# Side-chain swaps in a minibinder for a LysR-family regulator

The target was a LysR-family transcriptional regulator from Pseudomonadota, or possibly one domain of it.

Target sequence: MNWEDLRFLLAIRSSGTISGAARELAVDQATVSRRLQALEAALGVRLVDRLPKEARFTKVGADIVERVLEMQSKAFEIERVLKSSRNDKQREIAVSAPPVLARHLLAPHLQDLSKRLGAPKITILSEPHLASLARMEADLALRLTRGTDDGEIVKKVGRMNFAMYAHTSYPKIDHPAEWEFIGYTRRQPDFEHKRWLYKTIANRRVVCEVTDLSNQYEAACSGIGVAGLPRFIGDGDSRLLRLTTEQTMLELGIWLALHPDRRKDVLVRHTMNAIVEVLHLKSLTD

Starting binder sequence: DKEDEKKFKKAMKELKKLYKEKDKYTKEEKDEIAGGFFWPGFDTLPSPKNFYKLSKLTAELTK

Backbone model:
């Protein structure tokens, strides 16, 4: 049995199709099919039934895949041990964060973070999807939800309050019933900020739809309408006026997460200390 | 929560004592001690303000 062929089995499991596995592995579909056939031949069993529009595991295939997932988990454990034990010539730290925190909290302070940490290679992952700490996609994560990934250490490190803002010269600023809002698209999930925003909008006009909160901030600064923004961003910009509404305050927790195997890693802890200092400077820890 | 506040006050008191005696410890020992105080219990959540205070003291201890 060629252990390299197990990668193809995992890619089929994660994507559900031969074509999806090919994209994940950056190979053509024919390569995926040949490597799967080679693995099945070496094991003497069929692992995957190829159906129209899907790749379905046989009963034996499903059992084997569960064991291969355990092998992958152990490989990540080895990588975590190695990274934590490095007396590094080239120290690296990766931080995952929601785009709004990556742009307005982390990126503006990168020079200060670099100096405090001894100039490691710093990576900021500003993706909408949560990075997996167990798969070593990041060393630390900032999040706006507590999360439910088992086995992570999570700590509430801040609070982010929201209010409504418009440009100081927005023509309808003094006529709340006529306010025009910057909203999200219909396809986006009903995450907490979106729900709060649309409850506040009620039956008033959504003048534009913008998928990213930082871009909603810039749109509000253009004068097109009202946005629901974090207060540390909106209060810090003289182009914006915080609007009074009686019905809605939103507070999100800011959460820091790491894998427990990393809690003795000195660079990880120093990075967390530095991030918490930035939160304090922005009055987000009170 | 009163239990989280009690744990926080105990940790801060112990860290302040260790800071006054820091010359008795190697750098590696100070880092291990700071790590232990920084991660008390997975289900115990001091306020963000108190977590900042703990974070700051652990950073100063390990300079």
């Amino acid at each position: 049995m060629n252990w390299e062929d197990l990668r193809f089995l995992l890619a089929i499991r994660s994507s559900g199709t031969i074509s999806g596995a090919a994209r994940e592995l950056a190979v053509d579909q024919a390569t995926v099919s040949r490597r799967l056939q080679a693995l099945e031949a070496a094991l003497g069993v069929r692992l995957v039934d190829r159906l129209p529009k899907e790749a379905r595991f046989t009963k034996v295939g499903a059992d084997i895949v569960e064991r291969v997932l355990e092998m992958q988990s152990k490989a990540f454990e080895i990588e975590r041990v190695l990274k934590s034990s490095r007396n590094d010539k080239q120290r690296e730290i990766a931080v995952s964060a929601p785009p709004v925190l990556a742009r307005h909290l982390l990126a503006p302070h990168l020079q200060d973070l670099s100096k405090r940490l001894g100039a490691p290679k710093i990576t900021i992952l500003s993706e909408p999807h949560l990075a997996s700490l167990a798969r070593m996609e990041a060393d630390l994560a900032l999040r706006l939800t507590r999360g439910t990934d088992d086995g992570e250490i999570v700590k509430k490190v801040g609070r982010m309050n929201f209010a409504m803002y418009a440009h100081t010269s927005y023509p309808k600023i003094d006529h709340p019933a006529e306010w025009e809002f910057i909203g999200y698209t219909r396809r986006q999930p009903d995450f907490e900020h979106k729900r709060w925003l649309y409850k506040t909008i009620a039956n008033r006009r959504v003048v534009c739809e913008v998928t990213d909160l930082s871009n909603q901030y810039e749109a509000a600064c253009s004068g097109i309408g009202v946005a629901g923004l974090p207060r540390f961003i909106g209060d810090g910009d003289s182009r914006l006026l915080r609007l009074t509404t009686e019905q809605t305050m939103l507070e999100l927790g800011i959460w820091l997460a790491l894998h427990p195997d990393r809690r003795k890693d000195v660079l990880v802890r120093h990075t967390m200390n530095a991030i918490v200092e930035v939160l304090h400077l922005k009055s987000l820890t009170d | 929560d009163k239990e989280d506040e009690k744990k926080f006050k105990k940790a801060m008191k112990e860290l302040k004592k260790l800071y006054k005696e820091k010359d008795k410890y190697t750098k590696e020992e100070k880092d291990e001690i700071a790590g232990g105080f920084f991660w008390p219990g997975f289900d115990t959540l001091p306020s963000p303000k108190n977590f900042y205070k703990l974070s700051k003291l652990t950073a100063e201890l390990t300079k």

Every structure and every change in binding described here was predicted by computer, and none was measured.

## Trial 1: D31V

The swap D31V replaced an aspartate in the binder's second helix. Asp31 lay against target Val266 and held target Arg269 through a salt bridge and a backbone hydrogen bond. Computed binding went down sharply, so the starting design remained the reference, the best design so far. The variant had no reliable bound structure. Valine probably failed because it cannot pair with arginine and is a poor helix former.

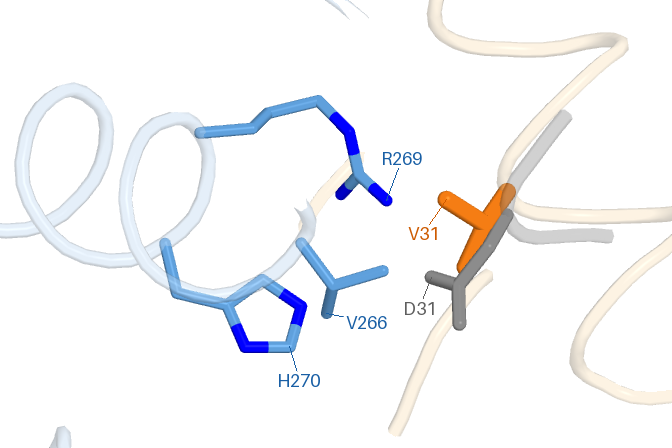
D31V overlaid on the reference pose, with the old side chain in gray, the new one in orange, and target Val266, Arg269 and His270 in blue. Here and below, any dashes link polar atoms that lie close in one sampled model; some don't hold up in repeat predictions, and the text doesn't count them.

## Trial 2: Y52S, S55N, A59H

Y52S, S55N and A59H altered one face of the binder's third helix. Tyr52 touched target Val276, Glu277, His280 and Thr285, with a hydrogen bond to Glu277. Binder Ser55 touched Val276 and hydrogen-bonded to target Asn273, against which binder Ala59 rested.

The variant ranked far worse and could not be placed with confidence. Losing the broad tyrosine ring may have combined with crowding at two small positions, but the effects were not separated.

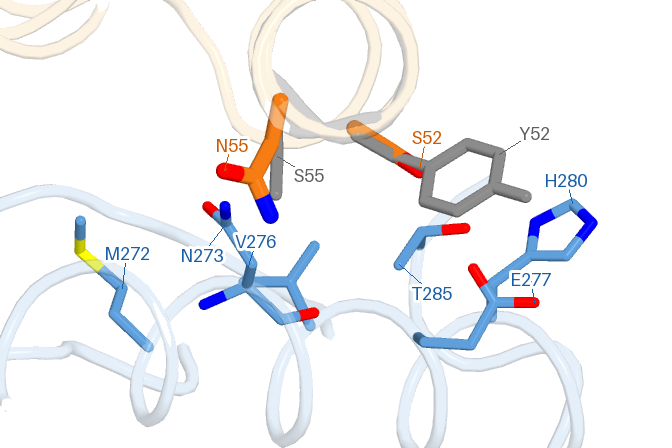
S55N and Y52S overlaid on the reference pose, near target Asn273, Val276, Glu277 and His280.

## Trial 3: K49D

K49D reversed a charge early in the binder's third helix, where Lys49 shared a backbone-to-backbone hydrogen bond with target Thr285. The design was predicted to bind worse, and its position on the target was uncertain. Aspartate could in principle make the same bond, so the cost may have come from repulsion by nearby target Asp286.

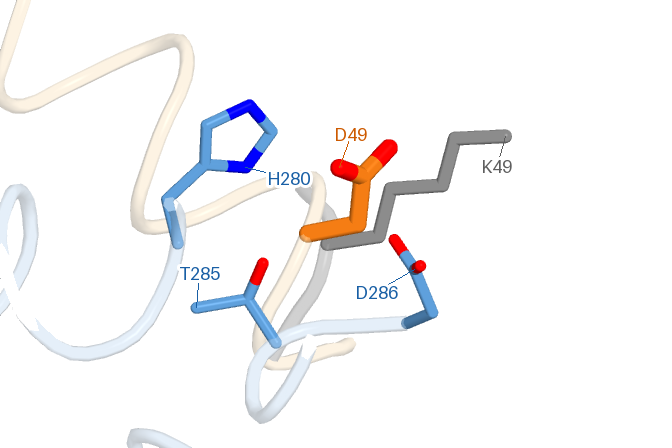
K49D beside target His280, Thr285 and Asp286.

## Trial 4: F51Q, T58V, A59V

This trial combined F51Q, T58V and A59V. Binder Phe51 nestled against target Lys155, Val157 and Val276, while binder Ala59 touched target Asn273 and Thr58 only grazed it. The result was far inferior by the score, with no dependable pose. A polar amide may suit the valine patch poorly, though the binder's new valines could also have contributed.

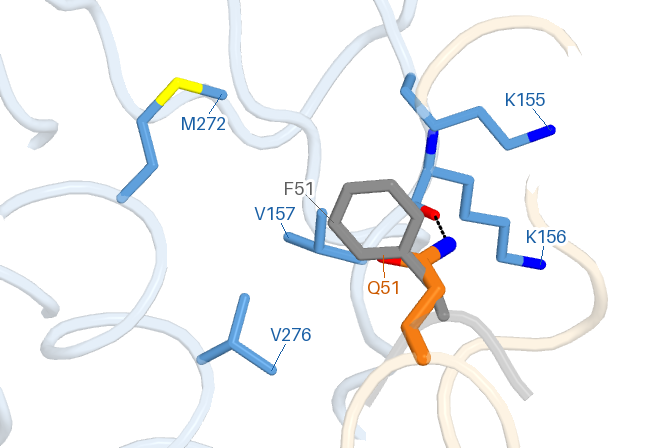
F51Q among target Lys155, Val157, Met272 and Val276.

## Trial 5: K27Q, E28A, F38M

K27Q, E28A and F38M all fell in the binder's second helix. Lys27 and Glu28 had no lasting contact with the target, whereas Phe38 leaned on target Arg269 and Met272.

Computed binding went up, and all three swaps entered the reference. Binder Met38 kept the same partners, and Gln27 and Ala28 gained none, so the contacts did not explain the improvement. Flexible methionine may have fitted more comfortably, or alanine may have steadied the helix.

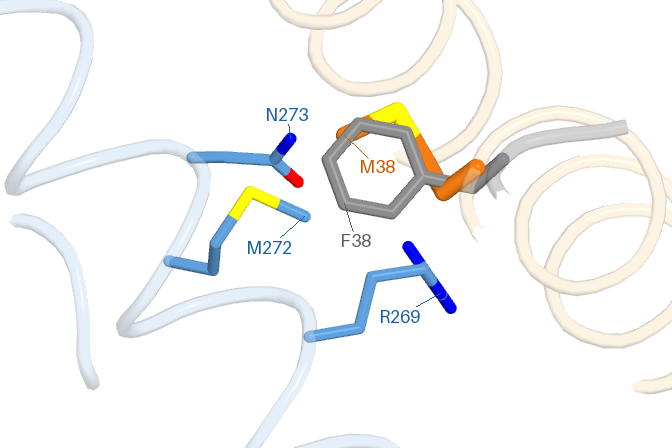
F38M next to target Arg269, Met272 and Asn273.

## Trial 6: P48Q

P48Q replaced the proline near the start of the binder's third helix, which lay along the target strand from Lys156 to Arg159 and also reached target Thr285. The variant ranked far worse than the reference, and no trustworthy complex emerged. Proline's compact ring probably fits closely over target Gly158 while stiffening the start of the helix, two jobs that glutamine would do poorly.

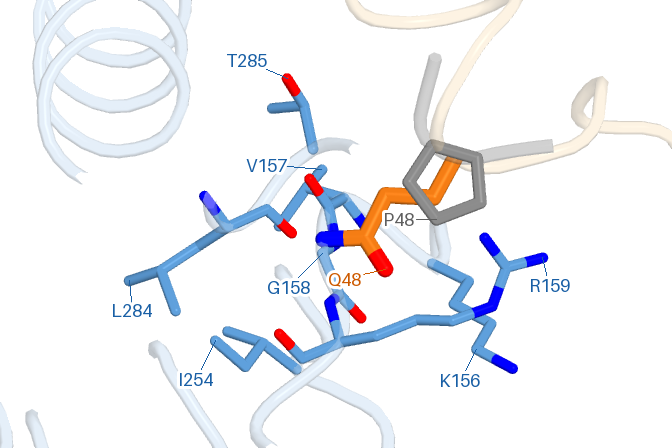
P48Q overlaid on the reference pose, with target Lys156, Val157, Gly158, Arg159 and Thr285.

## Trial 7: D31E

D31E lengthened binder Asp31 by one carbon while keeping its charge. The aspartate touched target Val266 and made both a salt bridge and a backbone hydrogen bond with target Arg269.

This design was superior by the score and became the reference. Glu31 preserved those contacts and added a hydrogen bond to target His270. Set beside the valine result, this suggested that the site favors an acid, and that extra reach lets it engage another partner.

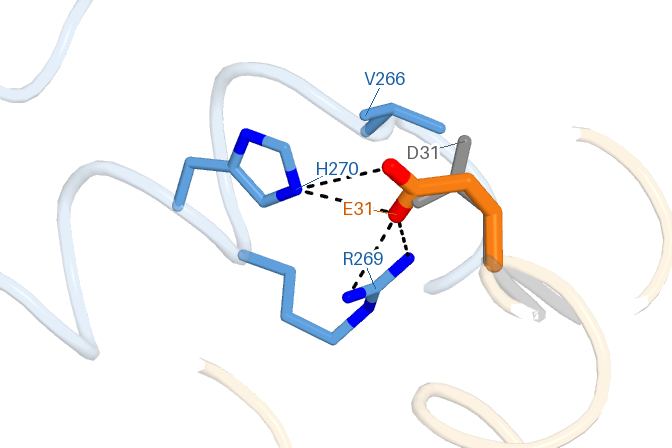
D31E facing target Val266, Arg269 and His270.

## Trial 8: L45R, P48H, Y52L, K56F

L45R, P48H, Y52L and K56F spanned the binder's loop and third helix. Leu45 touched target Lys155, Pro48 lay on the adjoining stretch of strand, Tyr52 covered the patch around target Val276, and Lys56 brushed target Glu277.

Computed binding dropped steeply, leaving the pose unresolved. Replacing Pro48 had already been costly alone and could account for this, although the other swaps may have added to the loss.

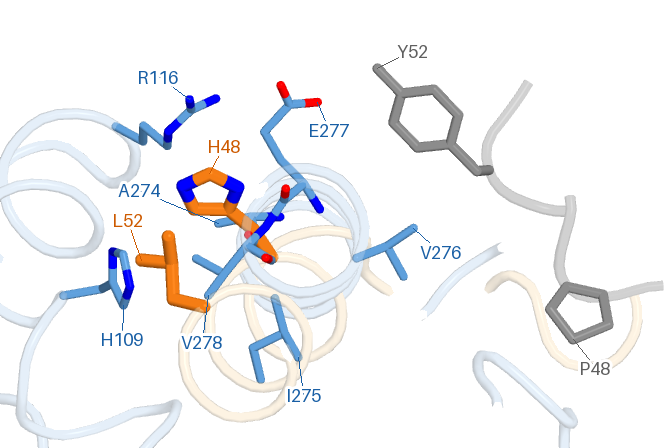
P48H and Y52L overlaid on the reference pose, with target His109, Arg116, Val276 and Glu277 among the residues drawn.

## Trial 9: E31T, Y52M, T62W

E31T, Y52M and T62W were tried together. Binder Glu31 bonded to target Arg269 and His270, which binder Thr62 only skimmed, and binder Tyr52 hydrogen-bonded to target Glu277. The variant was predicted to bind far worse, and its contacts could not be read reliably. It had plausibly lost anchors on both helices, and the bulky tryptophan may also have been hard to accommodate.

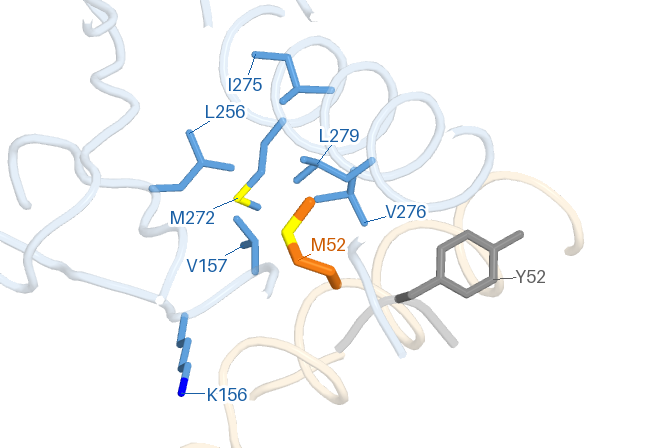
Y52M overlaid on the reference pose, with target Val157, Leu256, Met272 and Val276.

## Trial 10: E31Q, L45T, P48A, K56I

The swaps were E31Q, L45T, P48A and K56I. In the reference, Glu31 paired with target Arg269, Leu45 and Pro48 lined the target strand from Lys155 to Arg159, and Lys56 scarcely reached target Glu277. The combination ranked far worse and had no well-defined placement. Likely causes were that glutamine cannot form a salt bridge and that alanine lacks proline's rigidity, but neither swap was tested alone.

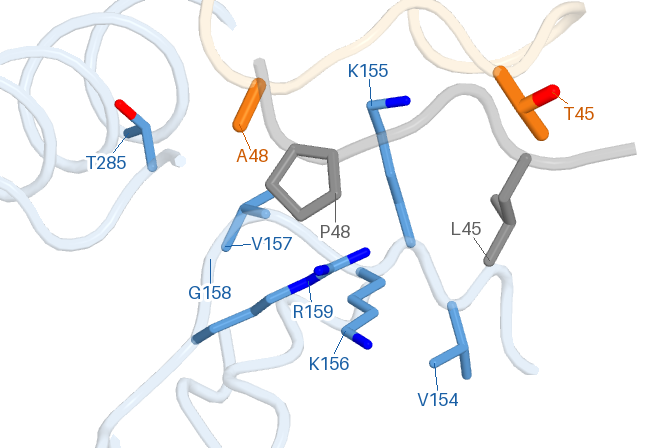
P48A and L45T along target Val154 to Arg159, with Thr285.

## Trial 11: A34Q, M38E, L45V, P48Y

A34Q and M38E changed binder residues that rested on target Arg269, with Met38 also meeting target Met272. L45V and P48Y changed the binder pair lining the target strand. By the score, the variant was far inferior, and its binding mode was unclear. Glutamate may have been too polar beside Met272, and tyrosine too large for the proline's site.

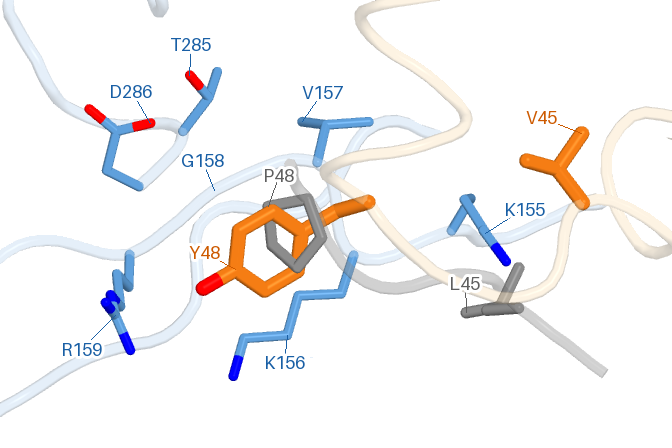
P48Y and L45V near target Lys155 to Arg159, Thr285 and Asp286.

## Trial 12: K49N

K49N put a neutral amide in place of binder Lys49, whose backbone bonded to that of target Thr285. Computed binding went down, and the reference stood. Asn49 kept the hydrogen bond, so the contacts offered no explanation. Since aspartate had also lost ground here, lysine's positive charge may have helped near the target's acidic end.

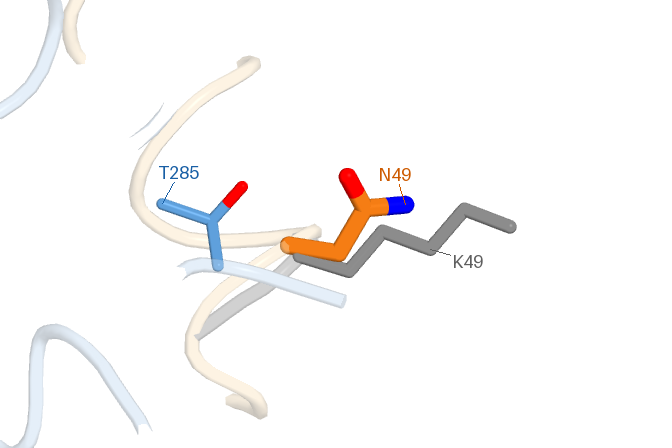
K49N beside target Thr285.

## Trial 13: A34G, G35D, M38Q, T62A

A34G, G35D, M38Q and T62A surrounded target Arg269. Binder Ala34 and Met38 pressed against it, Met38 also touched target Met272, and binder Gly35 and Thr62 made only glancing contact. The design was predicted to bind far worse and yielded no credible pose. These swaps may have thinned the nonpolar cover over the arginine's carbon chain, though none could be singled out.

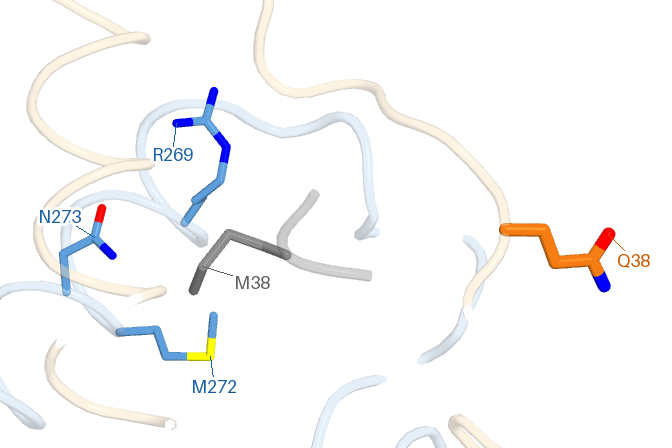
M38Q overlaid on the reference pose, by target Arg269, Met272 and Asn273.

## Trial 14: E31Q, A34N, P48T

E31Q and A34N altered two binder neighbors of target Arg269, while P48T altered the proline lying over target Gly158. The variant ranked far worse, with no secure position on the target. As in trial 10, the acid and the proline disappeared together, which probably weakened two separate parts of the interface.

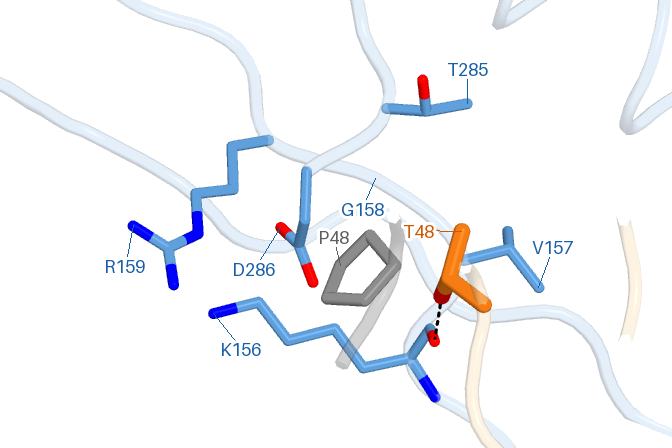
P48T with target Lys156 to Arg159, Thr285 and Asp286.

## Trial 15: M38F

M38F restored the original phenylalanine where binder Met38 touched target Arg269 and Met272. It proved inferior by the score, so the reference kept methionine. Phe38 met the same partners, and binder Glu32 even gained a salt bridge to target Lys264. The contacts therefore did not explain the decline, but this lone reversal suggested that methionine had contributed in trial 5.

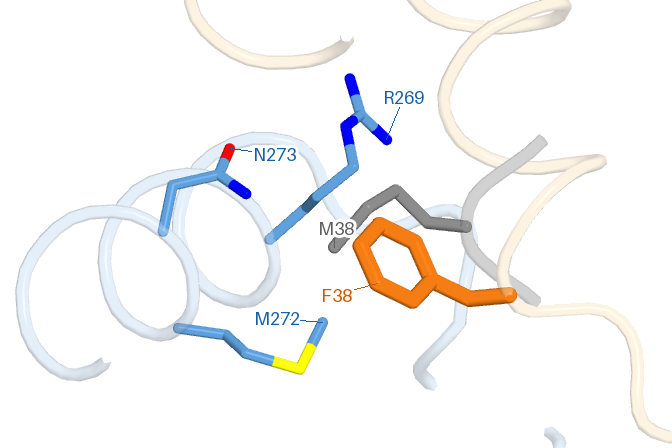
M38F next to target Arg269, Met272 and Asn273.

## Trial 16: Y52F

Y52F removed only the hydroxyl of binder Tyr52, which hydrogen-bonded to target Glu277 and sat against target Val276, His280 and Thr285. Computed binding fell a long way, and the complex could no longer be modelled confidently. A ring alone was apparently not enough, perhaps because the hydroxyl suits the polar rim of this patch.

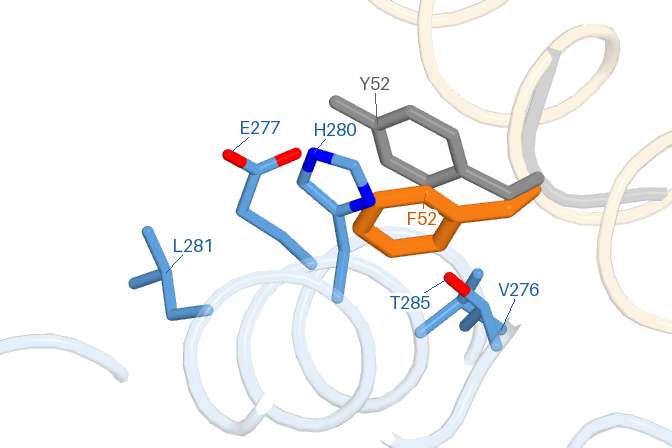
Y52F overlaid on the reference pose, among target Val276, Glu277, His280 and Thr285.

## Trial 17: M38F, P40Y, F42W, K49N

This trial joined M38F, P40Y, F42W and K49N. Binder Met38 touched target Arg269 and Met272, and binder Lys49 bonded to the backbone of target Thr285. Neither Pro40 nor Phe42, in the binder's second helix, had a consistent target contact in the reference.

The variant ranked far better and became the reference. Binder Trp42 settled against target Ile153, Val154, Lys155, Leu256, Leu258 and Met272, and made a backbone hydrogen bond to Lys155. Binder Phe38 and Asn49 kept their predecessors' contacts, while Tyr40 found no regular partner.

Elsewhere, binder Gly41 and Leu45 gained backbone hydrogen bonds to target Lys155, and binder Asp43 formed a salt bridge with target Arg263. Binder Glu31, Trp39 and Phe51 lost their packing against target Val266, Lys155 and Met272, respectively.

Tryptophan filling a largely hydrophobic site was a plausible explanation, especially as M38F and K49N had each ranked worse alone. However, F42W was never isolated, and removing Pro40 may have let the backbone rearrange.

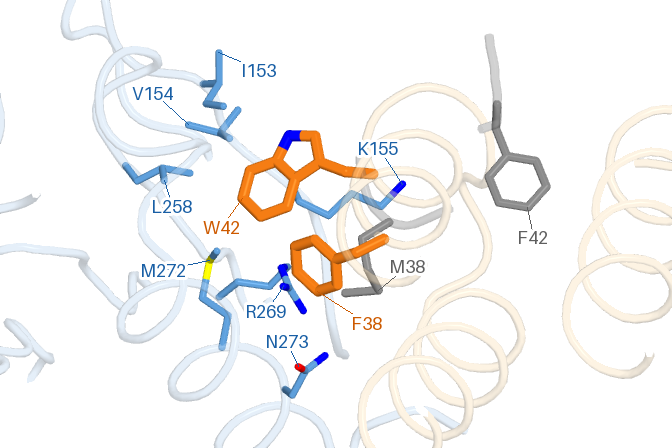
F42W and M38F, with the old binder overlaid on the new pose, near target Ile153, Lys155, Leu258, Arg269 and Met272.

## The final design

The design from trial 17 was the best overall and was predicted to bind far better than the start, with a confidently modelled interface. It carried K27Q, E28A, D31E, P40Y, F42W and K49N, with position 38 back at phenylalanine.

Final binder sequence: DKEDEKKFKKAMKELKKLYKEKDKYTQAEKEEIAGGFFWYGWDTLPSPNNFYKLSKLTAELTK

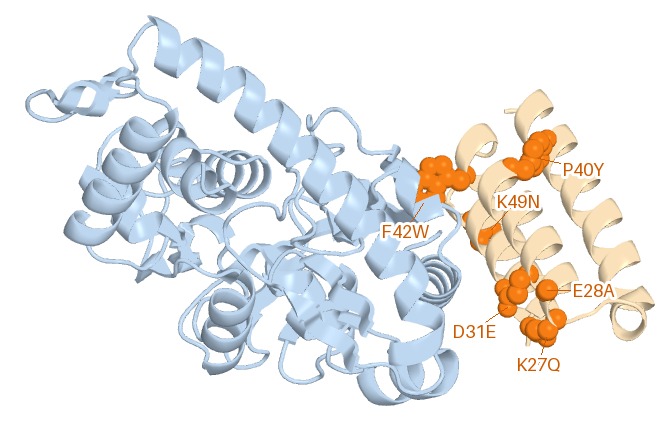
The whole final complex, with the target in pale blue, the binder in pale orange and side chains that differ from the start as orange spheres.

## What this target wants from a binder

On the binder's second helix, the predictions favored an acid at position 31, preferably glutamate, to reach target Arg269 and His270. Position 38 suited a nonpolar residue beside target Met272: methionine won the direct comparison, although phenylalanine served in the best design. That design also covered target Ile153, Leu258 and Met272 with Trp39 and Trp42, and offered backbone hydrogen bonds to target Lys155.

On the third helix, the predictions favored Pro48 against the target strand and Tyr52 beside target Val276 and His280. Tyrosine far outranked phenylalanine, even though its hydrogen bond to target Glu277 was absent from the final model. Support for an aromatic residue at binder position 51 and small ones at 34, 55 and 59 was weaker, since they changed only in groups.

The swaps to avoid were those that removed the acid at 31, the proline at 48 or the tyrosine at 52, all of which accompanied large losses in computed binding. Aspartate at 49 was also disfavored. More moderate losses deserved a second look, since two swaps that ranked worse alone appeared in the best combination.